The target is a cation transporter, possibly just one domain of it: MNLHQLNTEARAGHVDELNLIAIEGGDYLLEARVKGRAHPLDDARGKRLRVHSVEDARQLLQSLPLLSMNLVHWSVQDEMCGLGTHPEEDLKVPISQRSAW

The starting binder is an 86-residue minibinder: PELKEVILYEKGKNVHLVFVDENGIEYVEPNPDASKKEARKLRRFAKRVAKKMGIKLILKKKKYEKRNYQYFEMVIRMVFSVLRQN

Predicted starting complex, target first:
Amino acid sequence: MNLHQLNTEARAGHVDELNLIAIEGGDYLLEARVKGRAHPLDDARGKRLRVHSVEDARQLLQSLPLLSMNLVHWSVQDEMCGLGTHPEEDLKVPISQRSAW
Amino acid sequence: PELKEVILYEKGKNVHLVFVDENGIEYVEPNPDASKKEARKLRRFAKRVAKKMGIKLILKKKKYEKRNYQYFEMVIRMVFSVLRQN
């Protein structure tokens, strides 16, 4: 799923939540749950979209409708296998899609 | 840095999660437009972190207004590492 597709699904009210996934190395991945299914976000080249900070993610998403957004953490094993305990409540925390200022 | 406190500032929809280290440096996750559900999740998260890390939990019914702080993401990986433990 790319950002254009995400925007379309968000405007249609189909996006359940948006997860900003902290991975090793200090970068983040994005995942959208759409109609009950998890969809990784890709860049324009079809590679997994990476952002370098929470604020960079907020700037990238500023044109989208307000969504339920979370900060989550994957272990190194989750990153390598693509099989995660996608987060239970105690491994994710709500964050604002908008910048704090 | 060793975290000593977690503080939740809550007034209306303005909910800020703040961690304080041993030197008094504050690490902030702002939530300026939290839903009732998000506020409840933030309170639950703050309580679980305080219990798991053995640090003080403080609830304040006011907005967070400090000018100089670090972002919570500076400590997020350490916090999640503690929560992932048994």

Every structure and outcome here comes from a computational prediction, with nothing measured in a lab.

True or false: the F45M variant is predicted to outperform the starting design in binding the target. False, it underperforms. Phe45, in the binder's first helix, rests against target Val93, whereas with methionine the model finds no reliable placement for the binder. A flexible chain probably cannot replace the broad, rigid ring, and the starting design remains the incumbent.

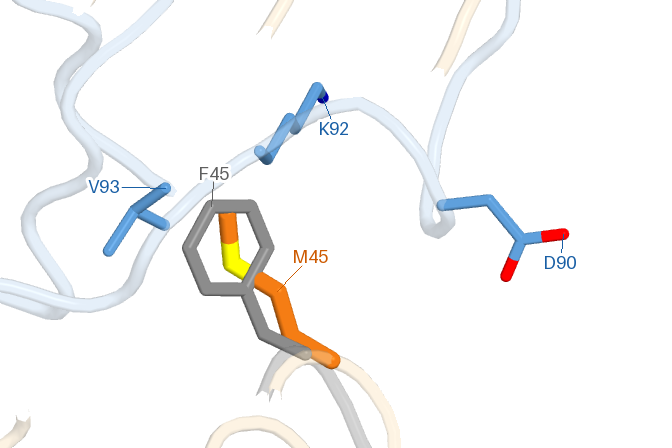
F45M near target Asp90, Lys92 and Val93, with the old side chain gray, the new one orange and target residues blue. Each close-up shows one of several predicted models, with close polar atoms joined by dashes; the description keeps to bonds found in a majority of the models.

Is K41M a predicted upgrade over the incumbent for binding? Yes, and it becomes the new incumbent. Lys41, also in the first helix, lies against target Pro94; methionine keeps that contact and reaches target Lys92 too. An uncharged chain plausibly sits more comfortably beside a lysine. The gain comes even though binder Arg84 loses its hydrogen bonds to target His73.

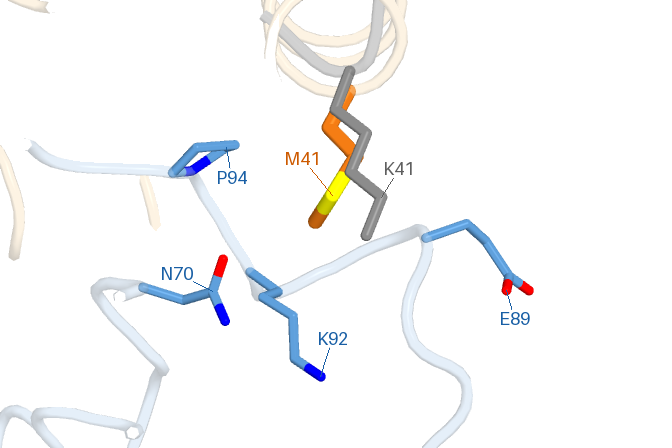
K41M with target Lys92 and Pro94.

In the model, does L17M tighten or loosen the complex? It loosens it, so the swap is dropped. Leucine and methionine alike only graze target Val93 from the binder's second strand. Binder Phe80, however, loses contact with target Leu71, suggesting an indirect effect through the binder's own packing.

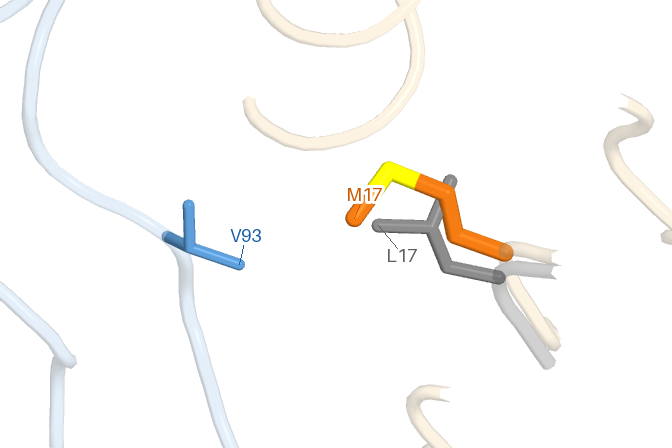
L17M with target Val93.

Is the E73H variant expected to be a poorer binder than the incumbent? Yes, a poorer one. Glu73, in the binder's second helix, lies against target Tyr28 and Val54, hydrogen-bonding to the tyrosine and to the valine's backbone. Histidine keeps only the packing against Val54, and binder Pro30 leaves target Ala100. The ring apparently cannot reproduce the carboxylate's bonding geometry.

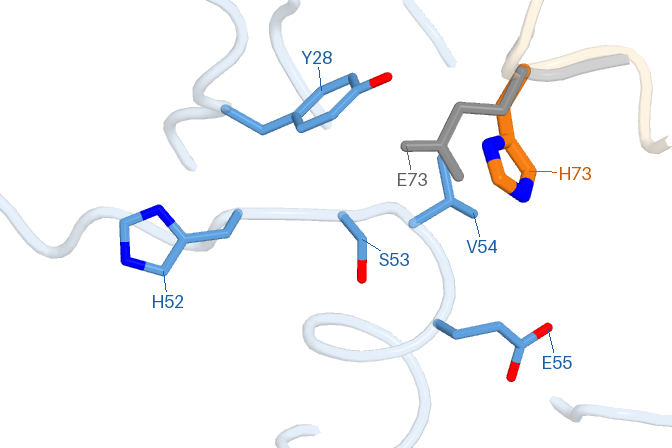
E73H with target Tyr28, Ser53 and Val54.

Does E73Y make for a better or a worse binder in the prediction? A worse one, so Glu73 stays. Tyrosine leans on target Val54 and Glu55 but gives up the hydrogen bonds to Tyr28 and Val54. New contacts elsewhere, including binder Tyr71 with target Ala100, do not compensate. Both replacements suggest that this site values hydrogen bonding over ring packing.

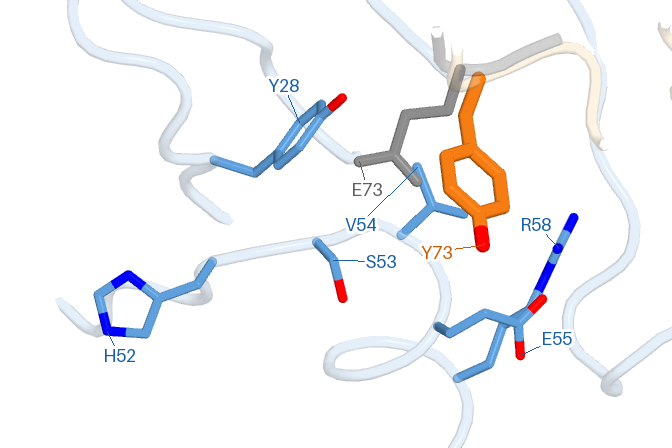
E73Y with target Tyr28, Val54 and Glu55.

True or false: the N31V variant is predicted to outperform the incumbent in binding. True, and it takes over. Asn31, in the binder's third strand, only brushes target Pro94, Ile95 and Ser96, while valine settles against Ile95. Binder Glu29 also gains a hydrogen bond to the backbone of target Ser96, and binder Arg84 meets target His73. Valine favors strands and is nonpolar like its neighbor, either of which may help.

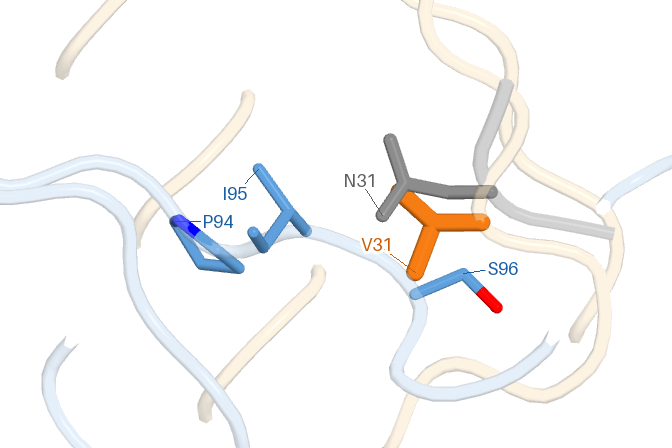
N31V with target Pro94, Ile95 and Ser96.

Is F80I a predicted upgrade for binding? No, it is a large downgrade. Phe80, in the binder's second helix, nestles among target Leu71, Val72, His73 and Leu91. With isoleucine, the model cannot place the binder with confidence. Being hydrophobic seems insufficient here, perhaps because a shorter, branched side chain cannot span the patch.

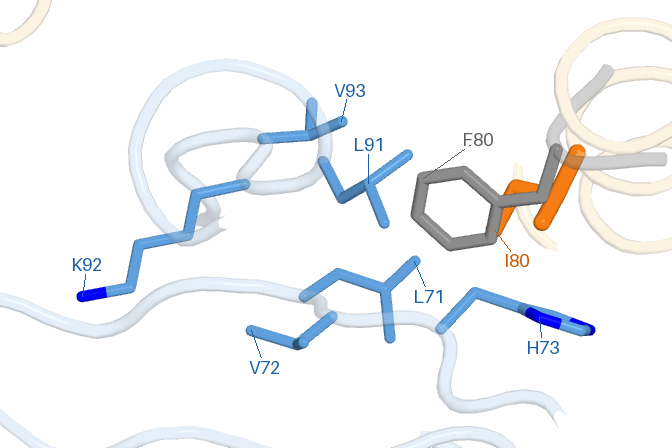
F80I with target Leu71, Val72, His73 and Leu91.

Does F80E tighten or loosen the modelled complex? It loosens it greatly, and Phe80 stays. Again the ring's snug fit gives way to an uncertain binding position. Glutamate removes the aromatic surface and brings a charge to a largely nonpolar patch, where shedding its water is likely to be costly.

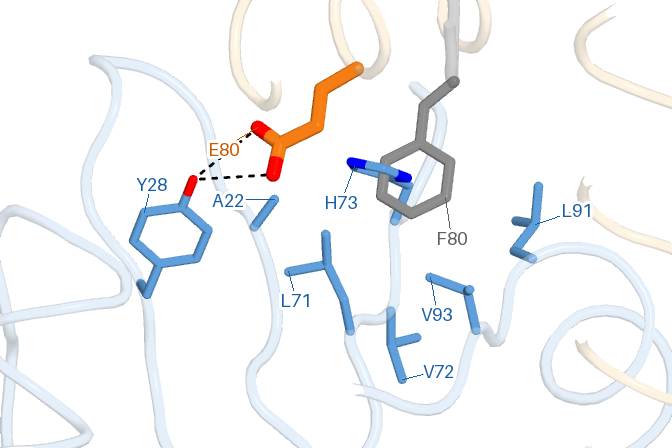
F80E with target Leu71, His73, Leu91 and Val93.

Is the S81E variant expected to be a poorer binder than the incumbent? No, it is a better one, and it is carried forward. Ser81, in the second helix, has no lasting contact with the target, but the longer glutamate hydrogen-bonds to target His73. Binder Phe80 adds target Val93, and the backbone of binder Arg84 bonds to target His86. The added reach seems to outweigh the packing lost between binder Arg84 and target His73, and between binder Tyr71 and target Trp101.

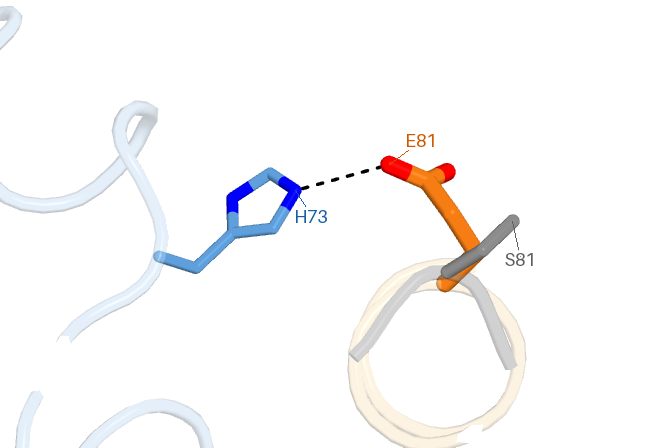
S81E with target His73.

Would you expect E2I to give a better or a worse modelled binder? Neither; it stays comparable, and the incumbent holds. Position 2 lies in a loop at the start of the binder, where neither residue engages the target. The backbone bond from binder Arg84 to target His86 disappears without evident cost.

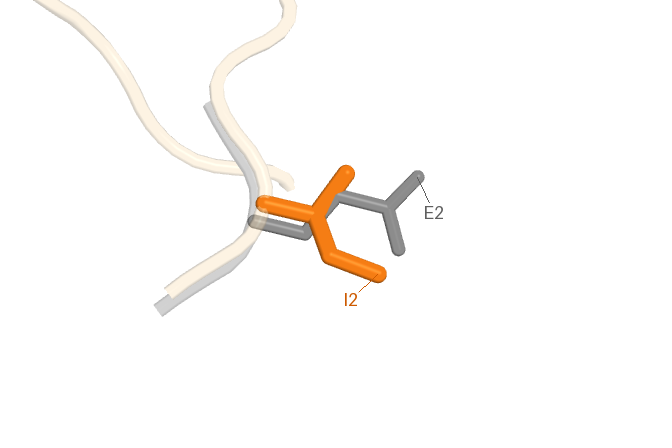
E2I, with no target residue close enough to draw.

True or false: the F80Y variant is predicted to outperform the incumbent in binding. False, it falls far behind. Tyrosine hydrogen-bonds to the backbones of target Leu71 and Leu91 and touches Val72, His73 and Val76, but loses phenylalanine's packing against Leu71, Leu91 and Val93. Binder residues 29 to 31 also lose contacts with target Ile95, Ser96 and Ala100, although binder Arg44 and Arg84 gain others. Accommodating the hydroxyl may shift the whole binder, so new hydrogen bonds need not mean improvement.

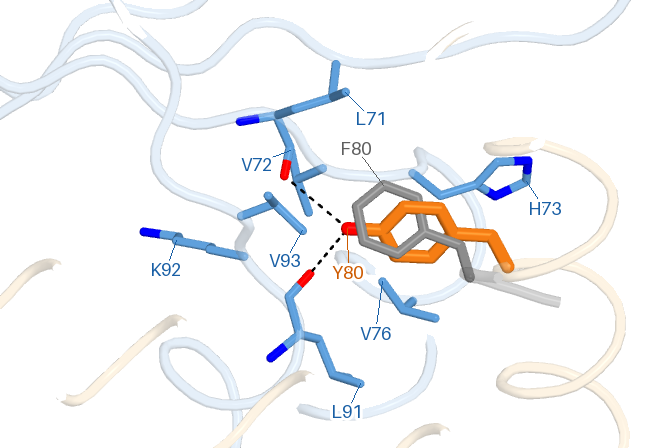
F80Y with target Leu71, Val72, His73, Val76 and Leu91.

Is N86H a predicted upgrade for binding? No, it is a sideways move and is not kept. Asn86, the binder's last residue, only skims target His86, and a histidine in its place makes no consistent contact. This end of the chain appears to contribute little.

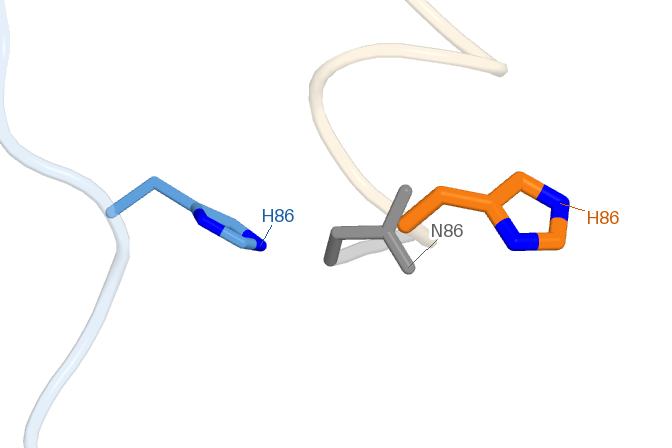
N86H on the binder, with the target's own His86.

In the model, does R67E tighten or loosen the complex? Neither to any clear degree, so the incumbent stands. This binder loop position makes no sustained contact with the target as arginine or glutamate, which may be why reversing its charge matters little. Binder Pro30 slips off target Ala100 with no apparent penalty.

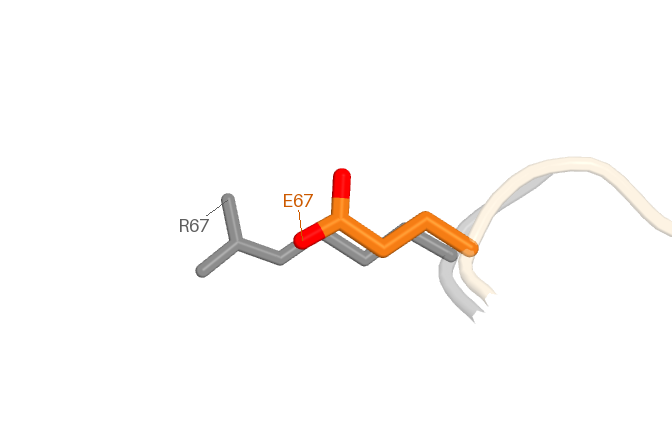
R67E, with no target residue near enough to show.

Is the E81I variant expected to be a poorer binder than the incumbent? Yes, poorer, so Glu81 remains. Isoleucine cannot hydrogen-bond to target His73 and finds no other partner. Binder Arg44 and Arg48 lose their salt bridges to target Glu89 and Asp90, respectively, and binder Arg84 trades its bond to target His86 for packing on His73. Together with serine's showing, this suggests that position 81 needs both length and polarity.

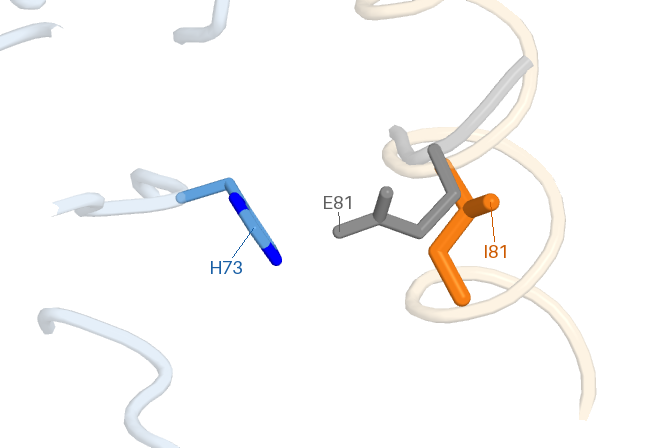
E81I with target His73.

Does F45N yield a better or a worse binder in the prediction? A much worse one, and it is discarded. The ring that covers target Val93 becomes a small polar amide, and the model no longer settles on a convincing complex. As with methionine, the lost aromatic bulk is the likely cause, whether it serves the interface, the binder's fold or both.

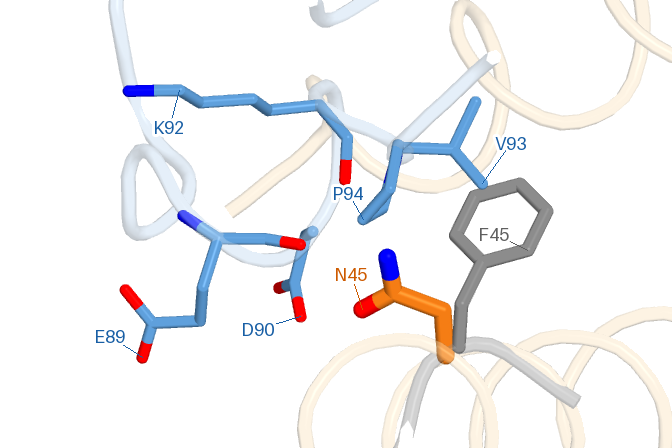
F45N laid onto the incumbent's pose, with target Asp90, Lys92, Val93 and Pro94.

True or false: the I76N variant is predicted to outperform the incumbent in binding. False, it trails by a wide margin. Ile76, in the binder's second helix, presses on target Leu71. Asparagine still touches that leucine and adds a hydrogen bond to target Tyr28, but binder Pro30, Val31 and Phe72 lose target Ala100, Ile95 and Val93, respectively. A polar group here probably unsettles the surrounding hydrophobic packing.

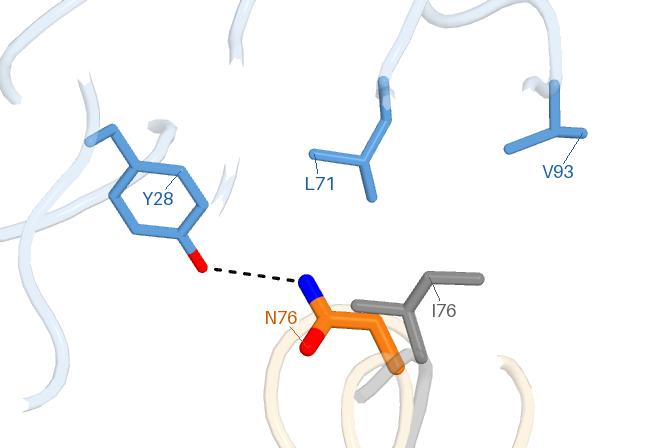
I76N with target Tyr28, Leu71 and Val93.

Is Y71S a predicted upgrade over the incumbent for binding? Yes, and it is kept. In the incumbent this binder loop residue has no stable contact with the target, and serine makes none either, but the adjacent binder Phe72 now reaches target Leu71. Removing a bulky ring may let Phe72 settle, though the contacts do not establish the cause.

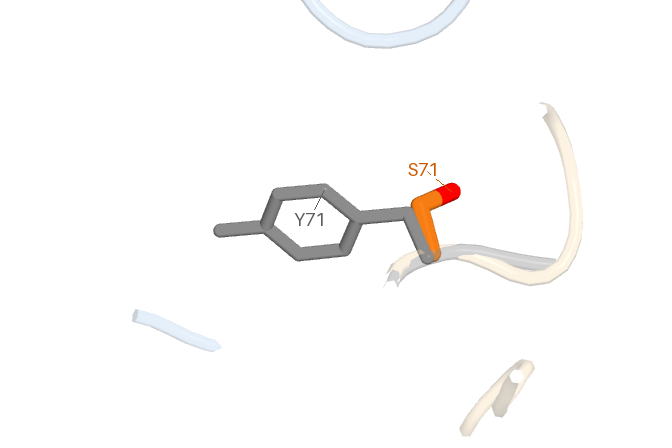
Y71S, with no target residue within drawing range.

The best design overall carries N31V/K41M/Y71S/S81E. It is predicted to bind far better than the starting design, with a confidently modelled interface: PELKEVILYEKGKNVHLVFVDENGIEYVEPVPDASKKEARMLRRFAKRVAKKMGIKLILKKKKYEKRNYQSFEMVIRMVFEVLRQN

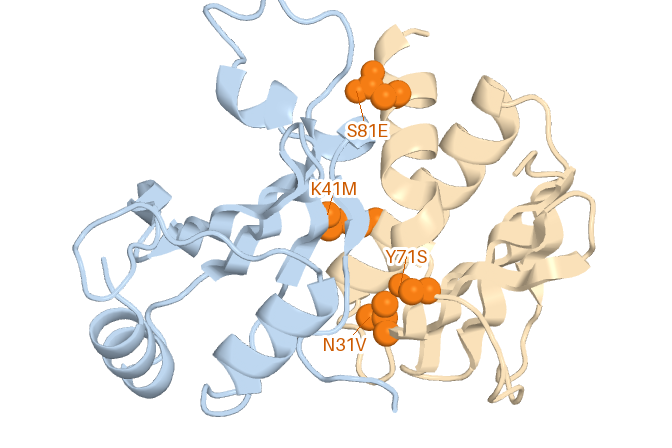
The whole final complex, with the target pale blue, the binder pale orange and the side chains that differ from the start as orange spheres.

For this target, the predictions favor a hydrophobic center over its strand residues Leu71 and Val93, supplied by binder Phe45, Phe72, Ile76 and Phe80. Positions 45 and 80 prefer phenylalanine to every replacement tried, and 76 prefers isoleucine to a polar amide. Nonpolar side chains also suit the neighboring positions, with binder Met41 against target Lys92 and Pro94, and binder Val31 against target Ile95.

Around that center, the predictions favor polar side chains with reach: binder Glu73 for target Tyr28 and the Val54 backbone, and binder Glu81 for target His73. The final model also pairs binder Arg44 and Arg48 with target Glu89 and Asp90, binder Glu29 with target Arg58, and binder Arg77 with the target backbone at Ile23, Gly26 and Asp27, though no round tests those positions directly.

Away from the contacts, the model prefers a small serine at binder position 71 and leucine at 17, and is indifferent to the swaps at 2, 67 and 86. It disfavors shrinking the central phenylalanines, putting rings at 73 or isoleucine at 81, and adding polar groups to the hydrophobic center, even when they form new hydrogen bonds.